Biochemist: The target is a DksA C4-type domain-containing protein from Chloroflexota, possibly just one domain of it: MAIDRLPRAEARVTEGQREAIEEAMRIIVEEDRERGVDPFATFGCRRCGKQRQLIGSVDYEGIRLCNSCATRFEMARMTGKARSAAAFVGQTTNAH

The starting design is a 64-residue minibinder: MSKREFLRFLRWLLRKYGGSRLAKPLRPVINEYIEAVKEVETEEELKEYAAEVVELFVSSPFYW

A model of the two together, with the target as the first chain:
Amino acid sequence: MAIDRLPRAEARVTEGQREAIEEAMRIIVEEDRERGVDPFATFGCRRCGKQRQLIGSVDYEGIRLCNSCATRFEMARMTGKARSAAAFVGQTTNAH
Amino acid sequence: MSKREFLRFLRWLLRKYGGSRLAKPLRPVINEYIEAVKEVETEEELKEYAAEVVELFVSSPFYW
């Protein structure tokens, strides 16, 4: 299924894009369960301090950030607001 | 975030997921955002795409 050009003022996540991502997750979870692997294995995220799933996490030279925090770090790095994962972890960000 | 910075971020998303079992379903989605963002001319339009990407890859159940 092709994704149409997004309208300029009305851009939003399409049903098809969301469905593709959800299907990818279902496949991985089912494969892991069939192999006796815990698809929801967790770790302690160095930024948000919560137990998060390893899926989507990124390791930055020993600092592992969950998918959400890793994505936020990359956006902060690209806008000059964080020069490293260590600096990002040291910032106060619980208020968005 | 400038258009060029956002395109660099989207290409980072491709690398992040490119070596995993998620590559097959996610690559076309991310590539469609890259192509759409190339045509963006206003900051407001760029912010709307950024909100969609955050919804899809940061806030959705998928990131778990």

Where does it sit?

Structural biologist: Mostly on helices. One stretch of the target offers hydrophobic Val13, Ile21, Ala24, Met25 and Ile28, flanked by charged Arg12 and Glu31. Another runs from polar Asn67 and Ser68 to Met75 and Met78, with target Gln53 and Gly56 nearby. All structures and outcomes here are computed predictions, untested by experiment.

Biochemist: The first trial makes the binder edits Arg21Glu and Val29Ile. Upgrade or downgrade?

Structural biologist: A predicted downgrade. Binder Arg21 originally lies against target Ile28 and forms salt bridges with Glu31 and Asp32, while binder Val29 touches target Gln17. The variant cannot be placed reliably. Repulsion between the new glutamate and that acidic pair is a plausible cause.

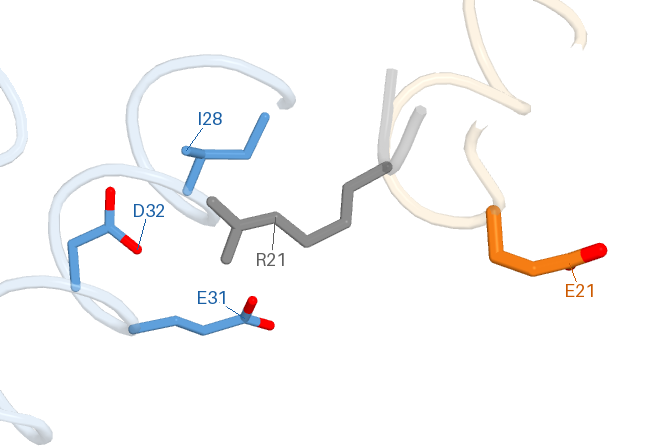
Arg21Glu, overlaid on the earlier pose, with the old side chain gray, the new one orange, and target Ile28, Glu31 and Asp32 blue. In every panel, a dashed line is a polar contact in that particular model; the text goes by what most predictions agree on, which may be fewer bonds.

Biochemist: How does Phe62Met with Trp64Glu stack up against the running best?

Structural biologist: Behind it in predicted binding. Binder Phe62 starts against target Ile21 and Met25, and binder Trp64 against target Gln53. Removing both rings may cost hydrophobic contact, but there is no dependable pose to inspect.

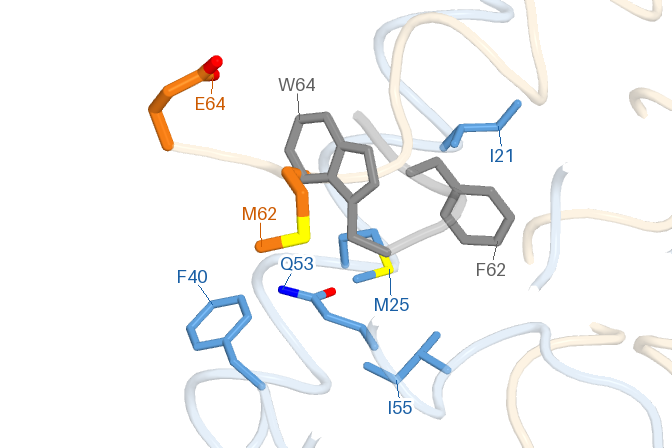
Phe62Met and Trp64Glu, overlaid on the earlier pose, near target Ile21, Met25 and Gln53.

Biochemist: Would Val29Ile with Val58Thr hurt the binder's grip?

Structural biologist: No, it is predicted to improve it, and both edits carry forward. Binder residue 29 trades target Gln17 for hydrophobic Ile21. Threonine, shaped like valine but bearing a hydroxyl, stays against target Ser68, Thr71 and Arg72 and adds a hydrogen bond to Arg72. Binder Phe6 also reaches target Met75, though some packing is lost elsewhere. Either edit could be responsible.

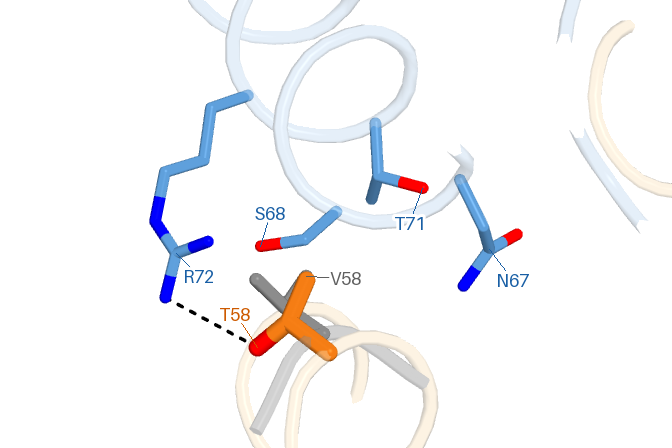
Val58Thr among target Asn67, Ser68, Thr71 and Arg72.

Biochemist: Does Glu45Asp with Val54Thr make the binder stick better?

Structural biologist: No, modelled binding worsens. The shorter aspartate loses a salt bridge to target Arg5. Threonine still touches target Met75, but its hydroxyl may suit that greasy neighbour poorly.

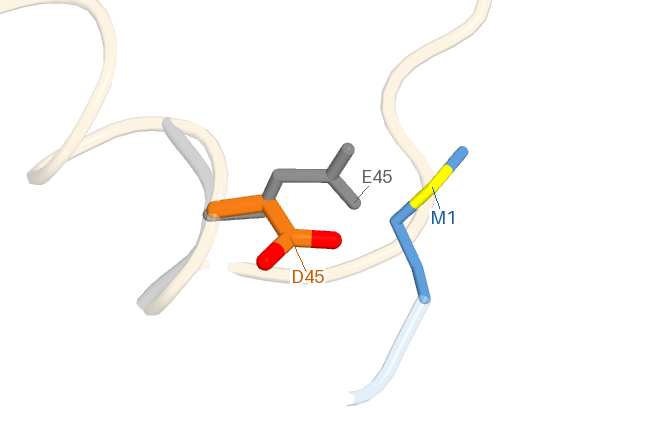
Glu45Asp near target Met1, with the old binder overlaid on the new pose.

Biochemist: Is Ala36Gln an upgrade or a downgrade?

Structural biologist: Neither; the prediction is a sideways move, so alanine stays. Neither side chain holds a lasting contact with the target.

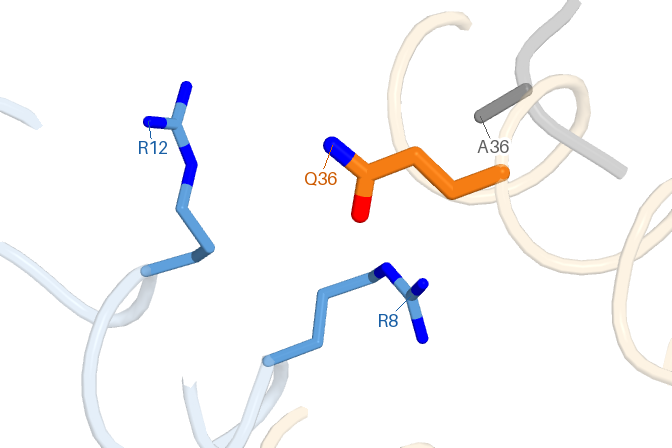
Ala36Gln with target Arg8 and Arg12.

Biochemist: How does Arg21Glu with Val40Ala compare with the running best?

Structural biologist: It is predicted to fall behind. Glutamate loses arginine's contacts with target Ile28, Glu31 and Asp32, while alanine gives up only a glancing touch on target Arg5. The charge reversal is the likelier cause, though again it is not isolated.

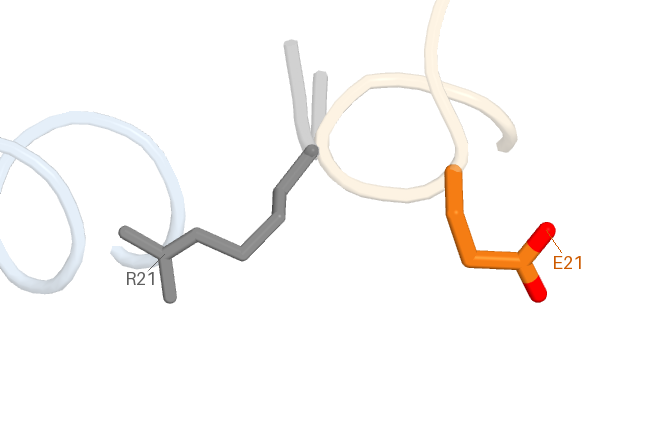
Arg21Glu, with the old binder overlaid on the new pose and no target residue close enough to draw.

Biochemist: Would Pro25Phe with Phe62Asn hurt the grip?

Structural biologist: Yes, binding is expected to weaken. The new ring at 25 keeps target Ala24 and adds Ile27. However, binder Phe62 rests on target Glu22 and Met25, with a backbone hydrogen bond to Gln53, whereas asparagine only grazes Met25 and Gln53. That loss may outweigh the gain.

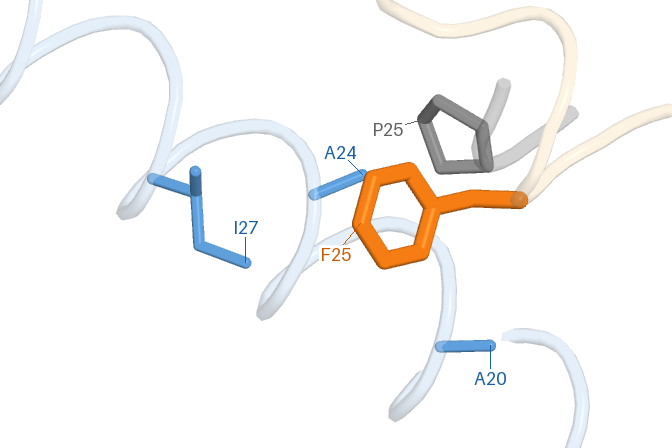
Pro25Phe beside target Ala20, Ala24 and Ile27.

Biochemist: Do Glu5Gly and Ser59Gly improve binding?

Structural biologist: No, predicted binding gets worse. The original residues only brush target Met78 and Arg18, respectively, so little direct contact is at stake. Glycine's flexibility may loosen the first helix or the tail, and binder Thr58 loses its packing against target Arg72.

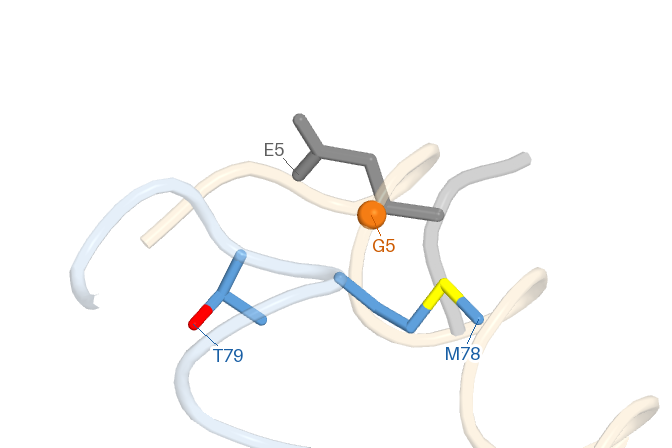
Glu5Gly near target Met78 and Thr79.

Biochemist: Phe6Ile with Tyr63Phe: upgrade or downgrade?

Structural biologist: A computed downgrade. Isoleucine loses the ring's contact with target Met75, and binder residue 63, without its hydroxyl, moves from target Met25 to Asn67. Either change could matter.

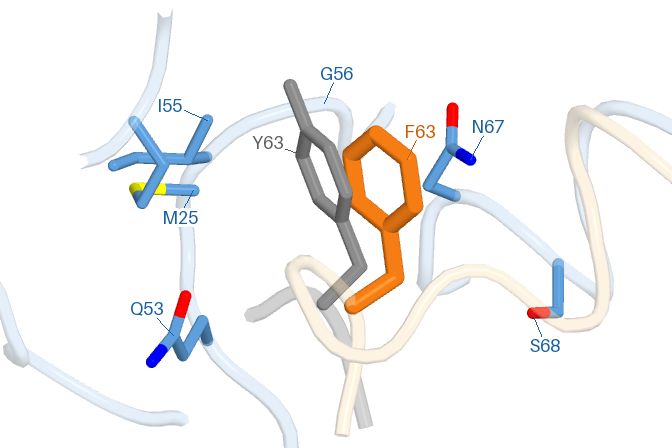
Tyr63Phe with target Met25, Gln53 and Asn67.

Biochemist: Where does Glu39Arg with Ala50Gly stand against the running best?

Structural biologist: Behind it, by prediction. The originals make only slight contact with target Arg5 and Met75, respectively, and the variant's placement is uncertain. Arginine near arginine could repel, and glycine could destabilize the binder's third helix.

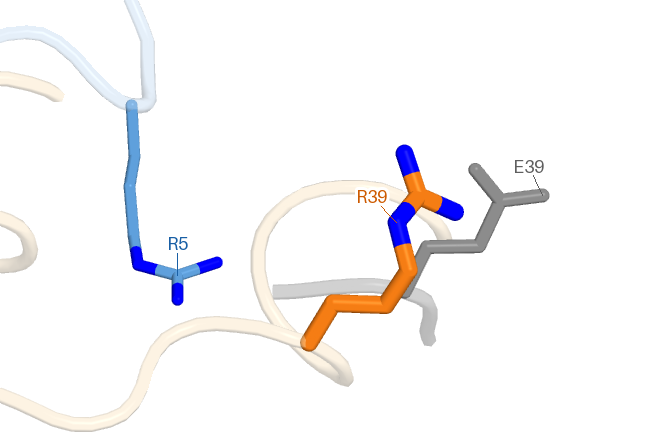
Glu39Arg near target Arg5.

Biochemist: Would Met1Leu with Glu41Gln weaken the hold?

Structural biologist: No, binding is expected to hold steady, and neither edit is kept. Leucine only skims target Met75 and Thr79, where methionine nestles, and binder residue 41 has no stable contact either way.

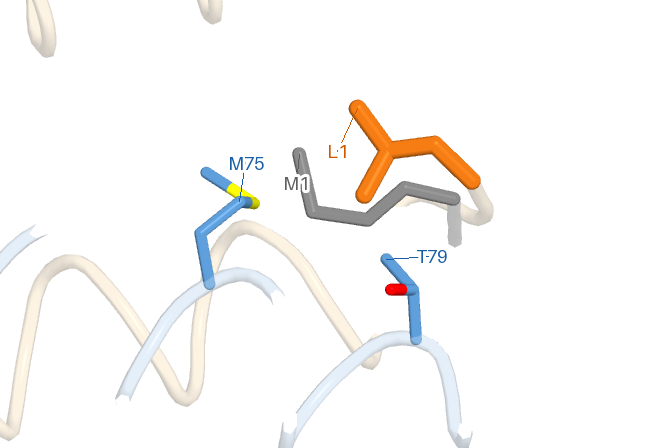
Met1Leu beside target Met75 and Thr79.

Biochemist: Does Trp64Phe make it stick better?

Structural biologist: Yes, predicted binding improves, making this the running best. Tryptophan merely brushes target Arg52 and Ser68. Phenylalanine settles against target Met25 and Ile55 and makes a backbone hydrogen bond to Gln53. The smaller ring apparently fits a hydrophobic patch that the larger one misses.

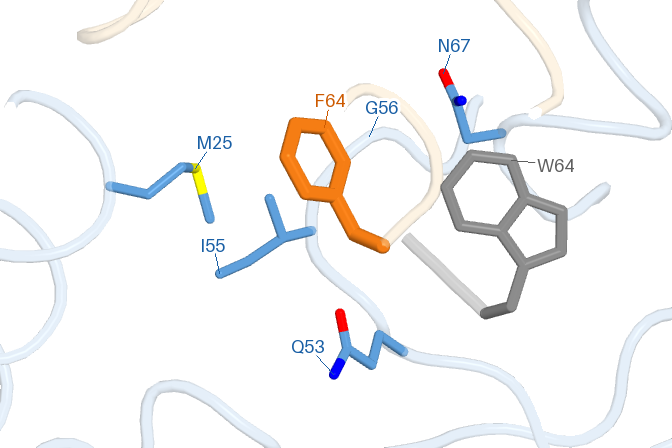
Trp64Phe near target Met25, Gln53 and Ile55, with the old binder overlaid on the new pose.

Biochemist: Is Glu5Thr a step up or down?

Structural biologist: Neither, as modelled, so glutamate stays. Both side chains lean on target Met78, suggesting that this contact needs no charge.

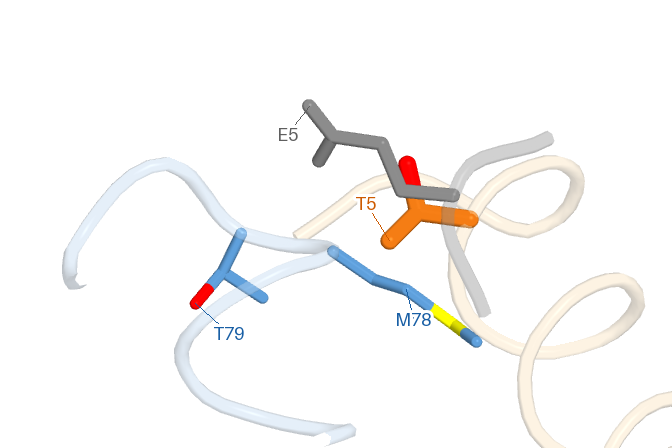
Glu5Thr near target Met78 and Thr79.

Biochemist: How does Met1Phe with Glu32Gln stack up?

Structural biologist: Far behind the running best in predicted binding. Phenylalanine keeps target Thr79 and adds Met75, and glutamine turns a faint touch on target Gln17 into a hydrogen bond. Binder Glu5 loses target Met78, but the contacts don't explain so large a drop.

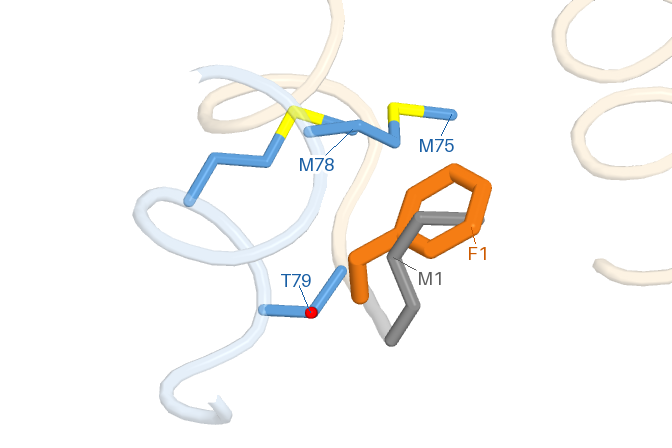
Met1Phe beside target Met75, Met78 and Thr79.

Biochemist: Would Arg8Glu with Pro61Phe hurt the grip?

Structural biologist: No, the modelled grip improves, and both edits are kept. Binder residue 8 touches target Met78 with either charge. Proline scarcely reaches target Arg18 and Ile21, whereas phenylalanine presses against Val13 and Ile21. Covering that hydrophobic surface is a likely reason, although the edits are not separated.

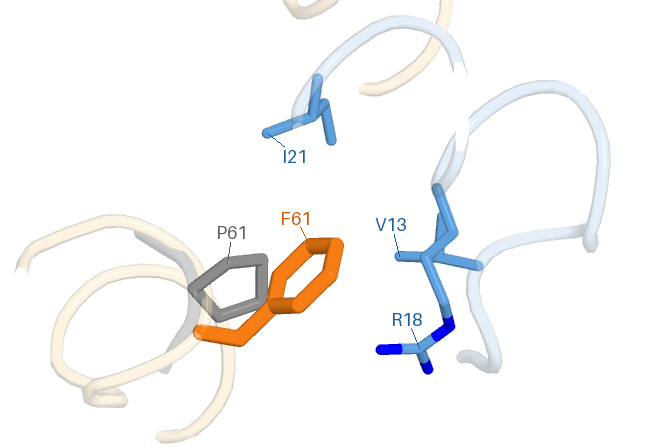
Pro61Phe with target Val13, Arg18 and Ile21.

Biochemist: Do Lys16His and Ala36Lys make it bind better?

Structural biologist: Yes, according to the prediction, and both join the running best. Histidine preserves lysine's hydrogen bonds to target Asn67 and the Gly56 backbone, while binder residue 36 still has no lasting contact. Binder Arg21 gains packing against target Ala24 and Ile27 but loses its Asp32 salt bridge. These contacts leave the cause unclear.

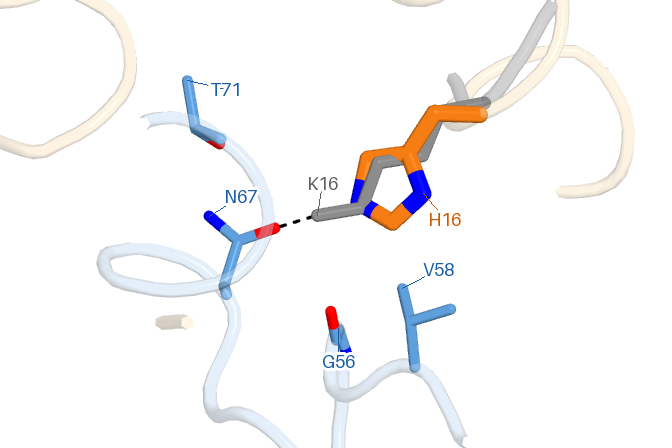
Lys16His among target Gly56, Val58, Asn67 and Thr71.

Biochemist: Is Arg21His with Glu52Gln an upgrade or a downgrade?

Structural biologist: A large predicted downgrade. Histidine loses arginine's salt bridge to target Glu31 and its packing against Ala24, Ile27 and Ile28. Glutamine loses the salt bridge to target Arg12 and hardly touches it. The binder shifts, plausibly because two charged anchors vanish together.

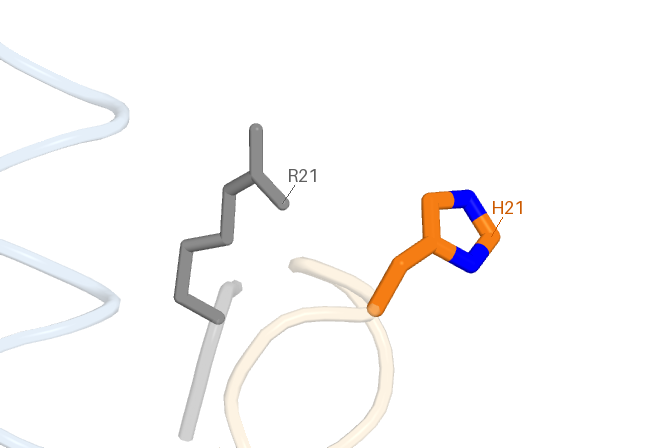
Arg21His, with the old binder overlaid on the new pose and no target residue near enough to show.

Biochemist: Which design is best overall?

Structural biologist: The one carrying Arg8Glu, Lys16His, Val29Ile, Ala36Lys, Val58Thr, Pro61Phe and Trp64Phe. It is predicted to bind far better than the start, with a confidently modelled interface: MSKREFLEFLRWLLRHYGGSRLAKPLRPIINEYIEKVKEVETEEELKEYAAEVVELFTSSFFYF

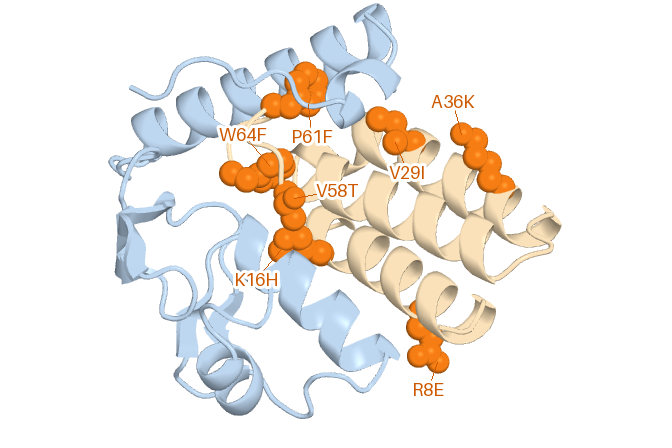
The whole final complex, with the target pale blue, the binder pale orange and side chains that differ from the start as orange spheres.

Biochemist: So what does this target want from a binder?

Structural biologist: The predictions favor hydrophobic cover on both helical surfaces. Binder Phe6, Phe9 and Trp12 supply rings for the patch around target Thr71, Glu74 and Met75, helped by binder Val54. Binder Leu22, Pro25, Leu26, Phe61 and Phe62 gather around target Ile21. At binder position 64, phenylalanine over tryptophan is the only gain traced to a single edit.

They also favor matched polar partners: binder Arg21 with target Glu31, and binder Glu52 and Glu55 with target Arg12 and Arg8. Binder His16 and Tyr17 hydrogen-bond to target Asn67, and binder Thr58 to target Arg72.

With the caution that these lessons come from paired edits, the predictions argue against removing the charges of binder Arg21 and Glu52, giving up the rings at 6 and 62, or introducing glycines. Extra contacts alone do not ensure better predicted binding.